Researcher: The target is glycerophosphoryl diester phosphodiesterase from Gammaproteobacteria: MVAHRGASADAPENTIAAFNSAWEQGADVIEGDFQLTSDGHIVCIHDQDTLRVSGTRLIVKESTLEELKQLDMGWYFHNKSFDEKIPTIQQVFATISDNKKILVEVKCGVEILPVLMQQIQMSNLDLSQIGIIAFDQEVIKQCKLIEPRLIALWLNDFNTINDIGFIISTLLDIKADGLLSNNTTSEQLRNEVIKQGLIYNIWASDDIDTIGI

The starting binder is a nanobody, numbered sequentially: QVQLVESGGGSVQAGGSLRLSCAASGYTGRTLFDGWFRQAPGKEREGVAALYSGSGSIYYADSVKGRFTVSLDNAKNTVYLQMNSLKPEDTALYYCAADLDRFGLPGGSEDSVYWGQGTQVTVSA

Folding the sequences together gives this model.
Amino acid sequence: MVAHRGASADAPENTIAAFNSAWEQGADVIEGDFQLTSDGHIVCIHDQDTLRVSGTRLIVKESTLEELKQLDMGWYFHNKSFDEKIPTIQQVFATISDNKKILVEVKCGVEILPVLMQQIQMSNLDLSQIGIIAFDQEVIKQCKLIEPRLIALWLNDFNTINDIGFIISTLLDIKADGLLSNNTTSEQLRNEVIKQGLIYNIWASDDIDTIGI
Amino acid sequence: QVQLVESGGGSVQAGGSLRLSCAASGYTGRTLFDGWFRQAPGKEREGVAALYSGSGSIYYADSVKGRFTVSLDNAKNTVYLQMNSLKPEDTALYYCAADLDRFGLPGGSEDSVYWGQGTQVTVSA
Repeated sequence: MVAHRGASADAPENTIAAFNSAWEQGADVIEGDFQLTSDGHIVCIHDQDTLRVSGTRLIVKESTLEELKQLDMGWYFHNKSFDEKIPTIQQVFATISDNKKILVEVKCGVEILPVLMQQIQMSNLDLSQIGIIAFDQEVIKQCKLIEPRLIALWLNDFNTINDIGFIISTLLDIKADGLLSNNTTSEQLRNEVIKQGLIYNIWASDDIDTIGI
Repeated sequence: QVQLVESGGGSVQAGGSLRLSCAASGYTGRTLFDGWFRQAPGKEREGVAALYSGSGSIYYADSVKGRFTVSLDNAKNTVYLQMNSLKPEDTALYYCAADLDRFGLPGGSEDSVYWGQGTQVTVSA
């Protein structure tokens, strides 16, 4: 079971509370959204700014970690009195026990990768516990160049990119390990991706349950 | 295309009332409304009210507390903002935000979080 932004129905999305709740509910994998701050920290947040979840607008890539930590990231969850600060990736990694996994969605460009690789190396996690996902093709390509052992999956919004031939050629060009698409009904897309020996939406193996993303 | 549509804006005298609506269109699944936001001319966008659809818990910014009320109609897939005792400083473009569960896909797709185009509220002194 994959917990999208943590247990986001029970706690504020992309917070330590949401991730701890996901683990308590028996999740096998968490997914979080990650971006780089102006002072070189990786923080967990979906949007390019803090408005929706905190009620106050700071642009993540233009803000320091200290500035972002002043905000209540559980503002939109008020009445449950969540005083949640924006997590760093190190704090999120610290919630992950043995045999649990994280999908790290990169929400910015390749500039995150030197810091991301350093944080992965400094963590107690095995590389097998970490998967990288992104819409940005270059993020996937550079991730595989830097560390081929990391699973890296290209995210596809089929409403925007729906040419199956282009999708396949892109996967091969960037050397992605697979595709995560919001189109789950196209047998042609599925068959073409699987034909290339790549992961498609469902990760059927003994080590990883089928994951819907 | 799935989208959020705000309505109910307009011009009103100070002390008056307006009721804003936000509805999801082109969508048949469950909608998790996040809340109401606004942007006054020359100012940063700010949160007005946050809604946690699961529990019905609602938080209001201090500047509107006691004057604004959020309500949810799940049958119509619509969230409302009742604005009473309006002041000229409430003049702004008002937006709603929501997560829309399209096709039941889990994951961090940007396609799951939508913002409306906004509806203008103008309050005359």

Modeller: Every structure and change in binding here is computed, not measured.

Researcher: The first design edits the binder's CDR3 with R102P/P106H/S109T. The start has no reliable pose, so its contacts are unknown. True or false: predicted binding changes very little.

Modeller: False; it deteriorates. There is still no reliable pose to explain why, and the start remains the running best.

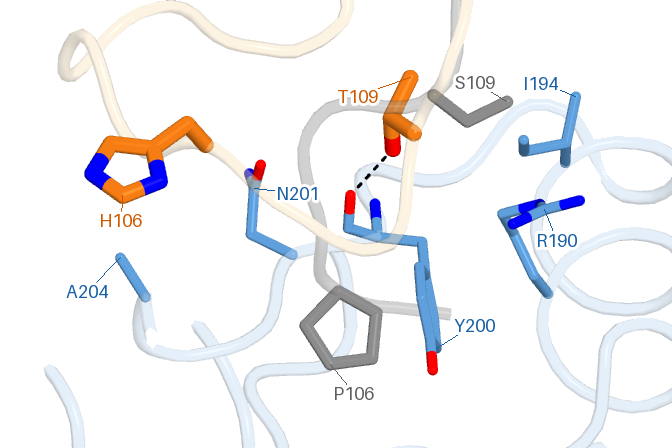
P106H/S109T near target R190, I194 and Y200, with the old binder overlaid on the new pose, old side chains gray, new ones orange and target residues blue. These views use one predicted model apiece and draw its polar contacts as dashes; the discussion ignores those that don't recur across predictions.

Researcher: What is the expected affinity change for D34E/Y52W/V113I, one edit in each CDR, again without known contacts?

Modeller: A decrease. The pose stays uncertain, leaving no structural explanation.

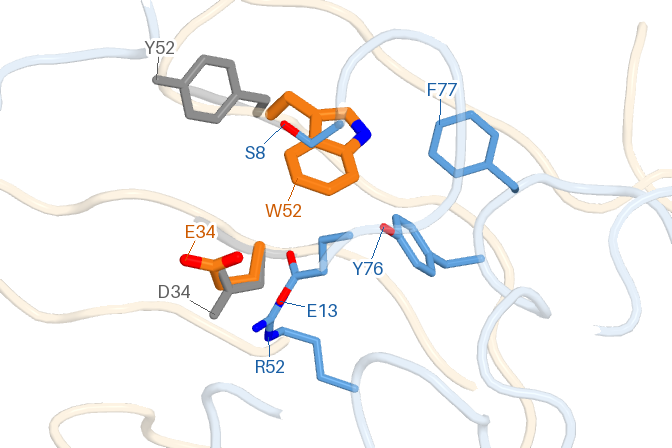
Y52W/D34E near target S8, R52 and Y76, with the old binder overlaid on the new pose.

Researcher: Does D34N/Y59N/E110D, also spanning the CDRs of the unplaced start, reduce predicted affinity?

Modeller: No, it raises it greatly and becomes the running best. A pose emerges: N59 hydrogen-bonds to the backbone of target W75 and packs against W75 and H78. D110 grazes target F135, and N34 makes no lasting contact. A compact amide may suit that aromatic loop, but no edit can be credited alone.

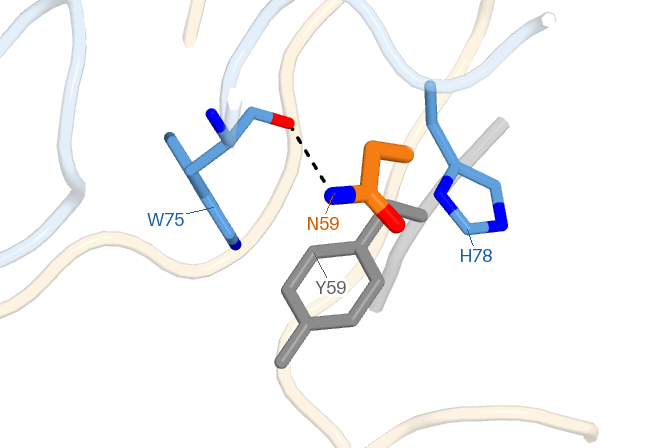
Y59N beside target W75 and H78.

Researcher: In CDR3, D101 has no stable contact and S112 brushes target R5. Does D101N/S112H do anything to predicted binding?

Modeller: Yes, it weakens it sharply. N101 stays free and H112 skims target R5 and H46, but the binder shifts. Its F33 leaves target R52 and Y76, and its D99 loses a salt bridge to target R5. Those indirect losses probably matter most.

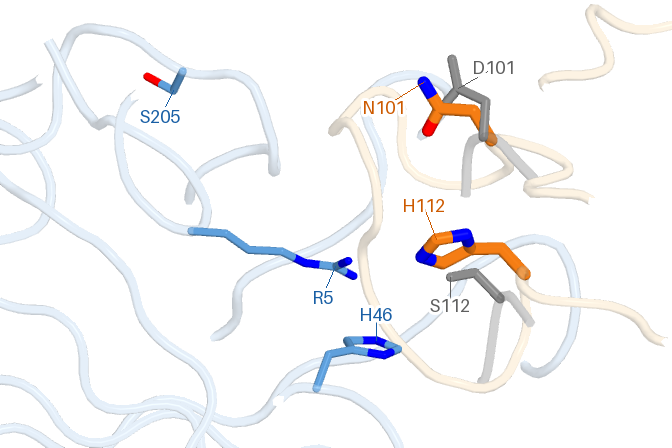
S112H/D101N near target R5, H46 and S205.

Researcher: F33 rests on target R52 and Y76, N59 on W75 and H78, and CDR3's F103 on N183, W203, A204 and S205. True or false: F33W/N59S/F103V changes predicted binding very little.

Modeller: False; it deteriorates badly. W33 keeps its partners and S59 keeps the backbone bond, but S59 loses target H78 and V103 loses its whole patch. The smaller side chains may fall short, though W33 could also contribute.

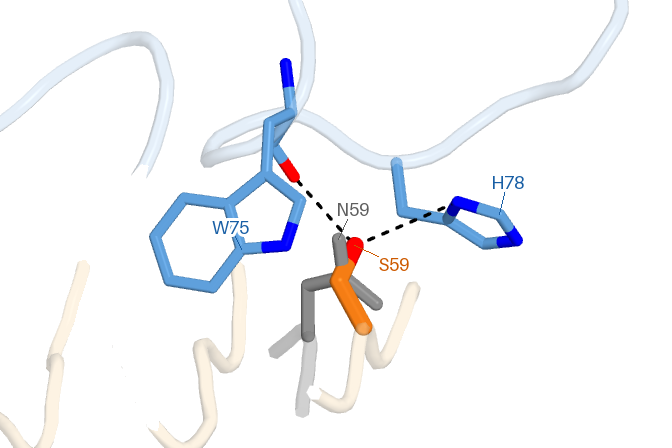
N59S beside target W75 and H78.

Researcher: N59 bonds to target W75, while CDR3's G107 and G108 graze target D157 and F158. What affinity change is expected for N59Y/G107K/G108R?

Modeller: A large decrease, with no dependable pose. The loop may need its flexible glycines, but position 59 changes too.

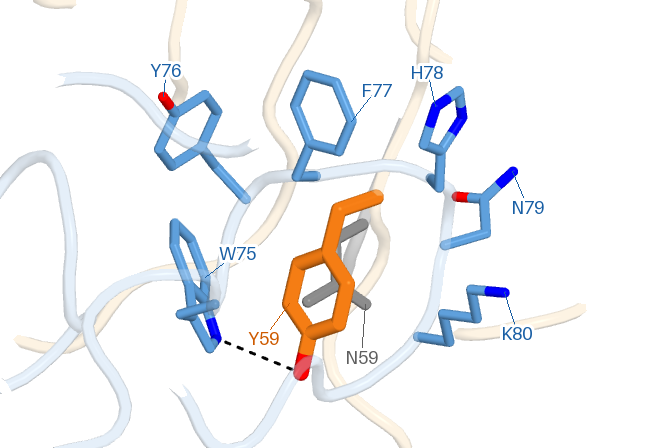
N59Y near target W75, Y76 and H78.

Researcher: N59Y/D99E alters that same asparagine and a CDR3 aspartate salt-bridged to target R5 and R52, near E13. Does it reduce predicted affinity?

Modeller: Yes, it does. E99 keeps both bridges. Y59 packs against target W75, Y76 and H78 without the backbone hydrogen bond, and binder A50 loses Y76. Extra aromatic contact seems a poor trade for that bond.

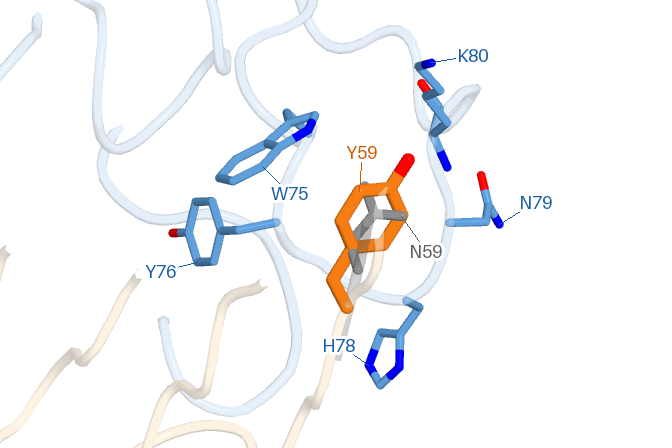
N59Y beside target W75, Y76 and H78.

Researcher: CDR2's Y52 bonds to the backbone of target S8 and lies against S8, Y76 and F77. F103 covers the patch around target S205. Does Y52R/F103Y affect predicted binding at all?

Modeller: Yes, it weakens it greatly. Binder R52 keeps most of the tyrosine's contacts, but Y103 settles on target N182 and N183. The pose shifts and F33 loses both partners, a likely cost.

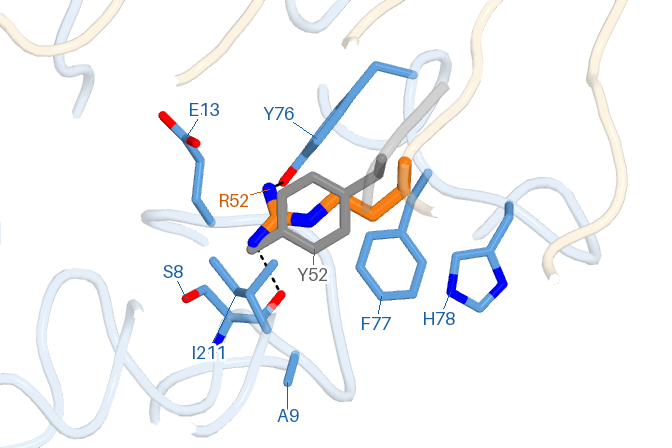
Y52R near target S8, Y76 and F77.

Researcher: G54 in CDR2 has no lasting contact. True or false: G54R changes predicted binding very little.

Modeller: False; it improves, giving a new running best. R54 hydrogen-bonds to target S8 and packs against A9. Its long, polar side chain apparently reaches a loop that glycine cannot.

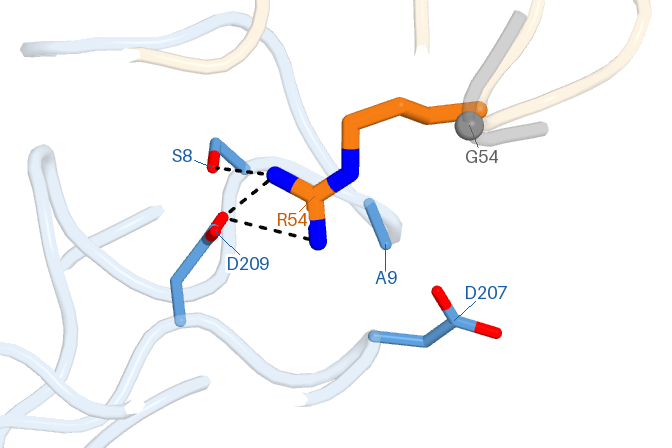
G54R beside target S8 and A9.

Researcher: In CDR1, R30 brushes target D206 and D207, and F33 sits on R52 and Y76. CDR3's D110 lies against target F135. What is the expected affinity change for R30H/F33W/D110T?

Modeller: A steep decrease, and the pose becomes unreliable. Two charges go and a ring grows, so the cause is unclear.

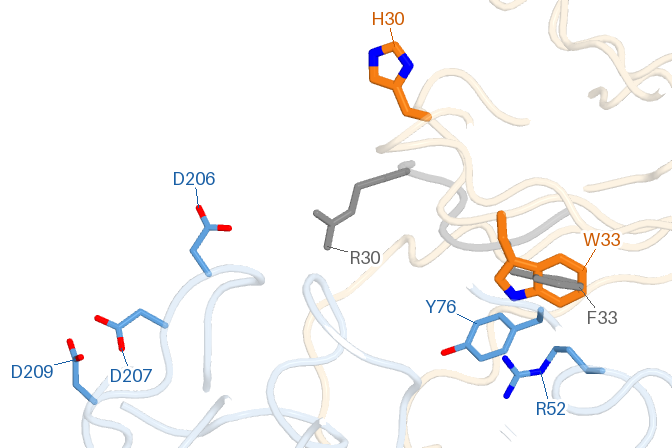
F33W/R30H near target R52, Y76 and D206.

Researcher: Does F33W alone, at that contact with target R52 and Y76, reduce predicted affinity?

Modeller: Yes, greatly. W33 keeps both partners and adds a hydrogen bond to Y76's backbone. Yet the pose shifts, and binder Y52, R54 and S55 lose contacts with target Y76, S8 and F77, respectively. The larger ring probably pushes CDR2 out of place.

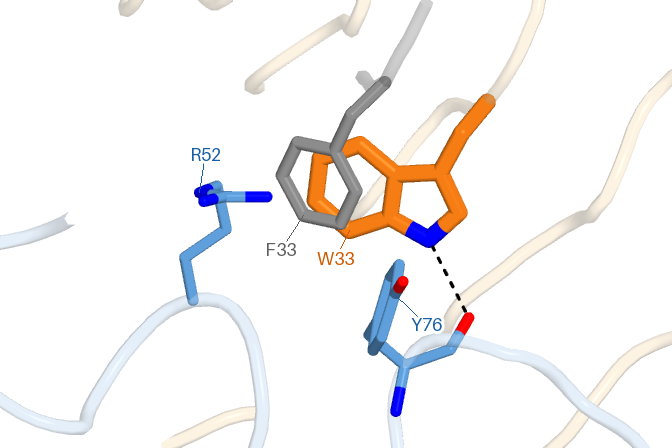
F33W beside target R52 and Y76.

Researcher: Y52 touches target S8, Y76 and F77, and the backbone of binder I58 bonds to target H78. Does Y52N/I58W do anything to predicted binding?

Modeller: Yes, it weakens it severely. N52 keeps only target F77, and W58 holds nothing. The binder moves, detaching F33 and breaking R54's bond to target S8, so the damage seems to spread beyond the edits.

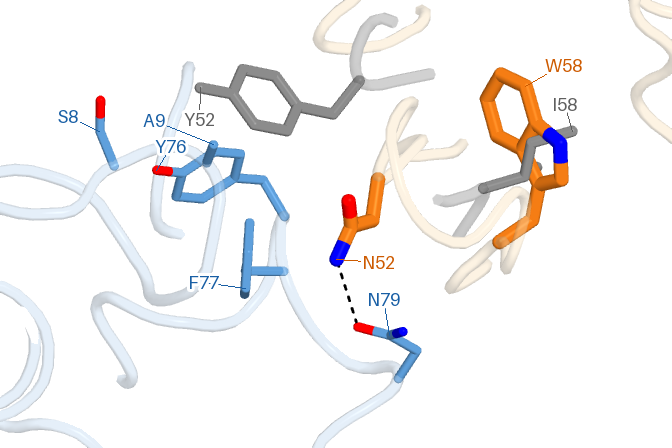
Y52N/I58W near target S8, Y76 and F77.

Researcher: R30 skims target D206 and D207, Y52 meets S8, Y76 and F77, and N59 now bonds to both W75 and H78. True or false: R30P/Y52R/N59Y changes predicted binding very little.

Modeller: False; it deteriorates sharply. Without a trustworthy pose, the edits' roles cannot be separated.

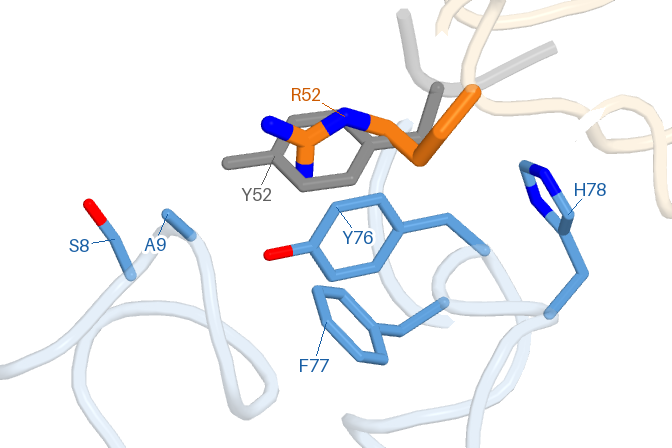
Y52R near target S8, Y76 and F77.

Researcher: What affinity change is expected for F33I/N59L, replacing the ring on target R52 and Y76 and the amide bonded to W75 and H78?

Modeller: A large decrease, with no convincing pose. Isoleucine lacks a flat face and leucine's side chain cannot hydrogen-bond; either could be responsible.

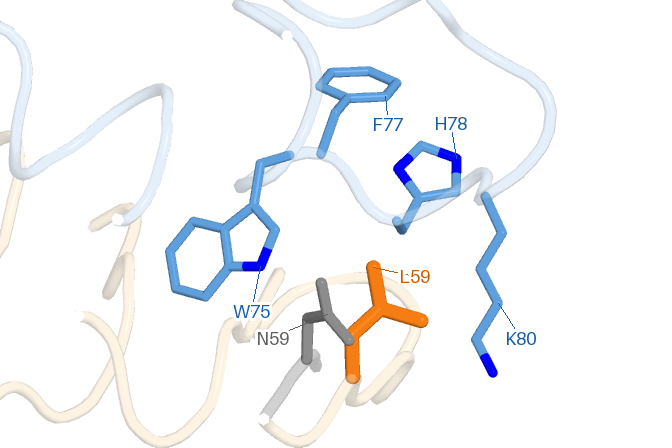
N59L near target W75 and H78.

Researcher: Y52 contacts target S8, Y76 and F77, while D99 bridges target R5 and R52. Does Y52D/D99E reduce predicted affinity?

Modeller: No, it raises it, and this becomes the running best. D52 touches only target Y76. E99 keeps both bridges, still near the like-charged target E13, and binder S55 takes over target A9 from R54. Glutamate's reach might help, but it also appears in a losing design, and the contacts don't explain the gain.

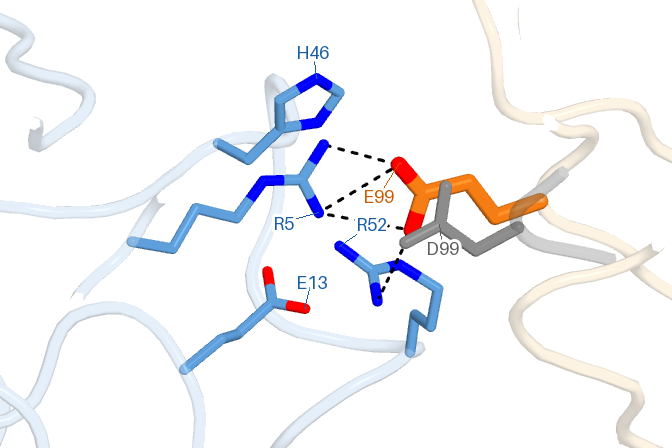
D99E among target R5, E13, H46 and R52.

Researcher: CDR1's L32 and CDR2's S53 have no stable contacts, while E99 pairs with target R5 and R52. Does L32F/S53G/E99S affect predicted binding at all?

Modeller: Yes, it weakens it greatly. None of the new residues holds the target, the pose shifts and F33 comes away. Losing the acid between the arginines is the likeliest cause.

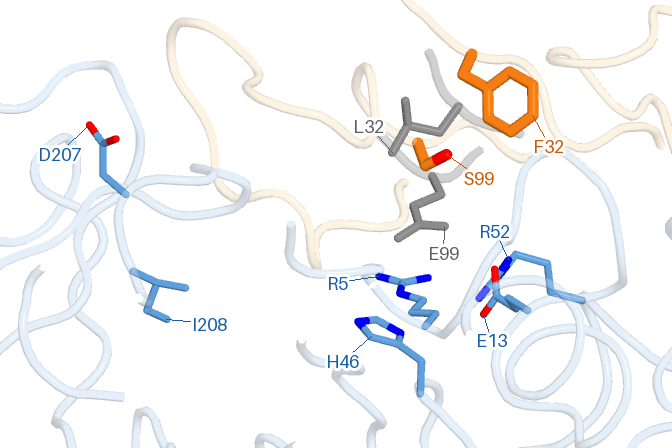
E99S/L32F near target R5, R52 and D207.

Researcher: D52 touches target Y76, N59 bonds to W75, and CDR3's V113 rests on target R52. True or false: D52G/N59Y/V113P changes predicted binding very little.

Modeller: False; it deteriorates greatly, leaving no reliable pose. Glycine and proline may disturb the loops, while tyrosine may again forfeit the backbone bond.

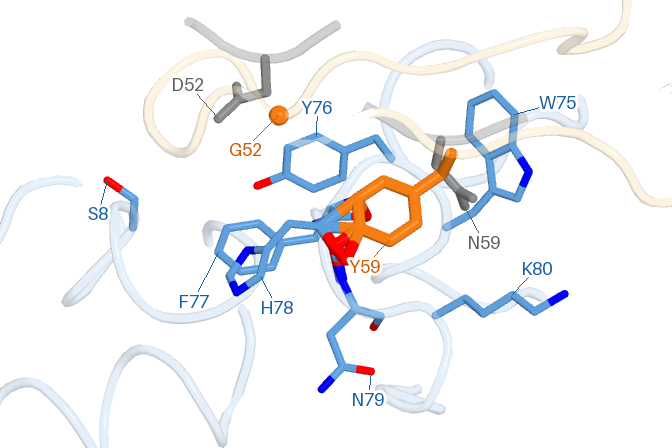
N59Y/D52G near target W75, Y76 and H78.

Researcher: CDR2's S57 lies against target F77 and H78. What is the expected affinity change for S57D?

Modeller: A decrease. D57 hydrogen-bonds to target H78 and its backbone but loses F77, and target A9 passes from binder S55 back to R54. The new bonds may not repay the cost of stripping water from a charge beside aromatic rings.

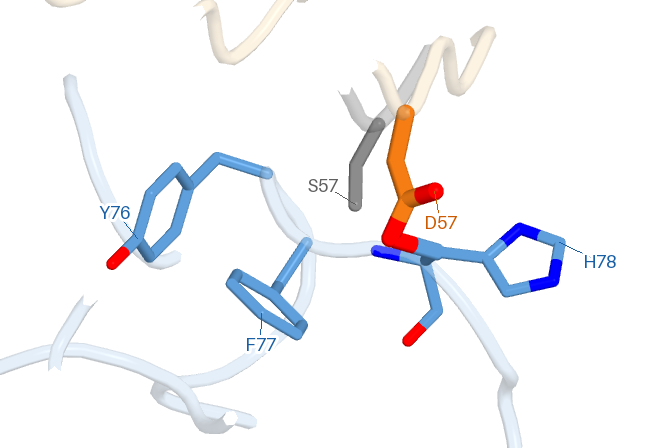
S57D beside target Y76, F77 and H78.

Researcher: Which design is best overall?

Modeller: The one carrying D34N/Y52D/G54R/Y59N/D99E/E110D, with a confident modelled interface and far better predicted binding than the start: QVQLVESGGGSVQAGGSLRLSCAASGYTGRTLFNGWFRQAPGKEREGVAALDSRSGSINYADSVKGRFTVSLDNAKNTVYLQMNSLKPEDTALYYCAAELDRFGLPGGSDDSVYWGQGTQVTVSA

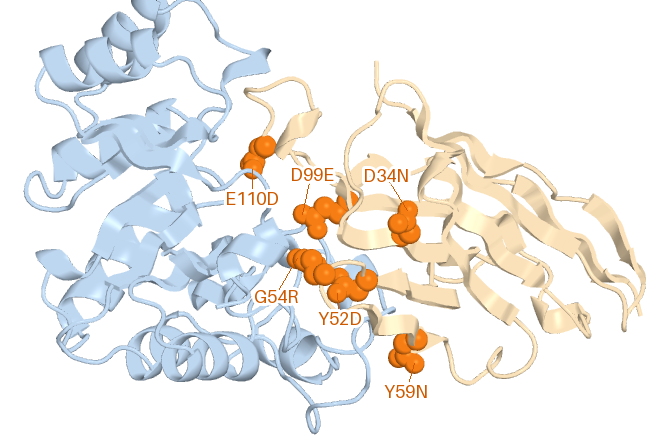
The final complex, with the target pale blue, the binder pale orange and side chains that differ from the start as orange spheres.

Researcher: What does this target want from a binder?

Modeller: The predictions favor an acid at binder position 99 to pair with target R5 and R52, and phenylalanine at 33 against target R52 and Y76. Along the target's W75 to H78 loop, they favor asparagine at 59 for its backbone bond and a small, neutral serine at 57. Arginine at 54 helps on arrival, though its bond to target S8 is absent from the final model. Position 52 accepts tyrosine or, alongside E99, aspartate.

Around that core, binder F103 packs against target T184 and S205, and binder R30, R102 and D110 form salt bridges with target D206, D157 and K107, respectively. Framework F37, R45 and W115 surround target L51. None of these supporting positions is edited alone, so their importance is less certain.

The predictions disfavor tryptophan at 33 and aspartate at 57, each on its own. In combination with other edits, they also disfavor replacing N59 or F103, or removing the acid at 99. An added hydrogen bond is not enough when it comes with lost contacts elsewhere.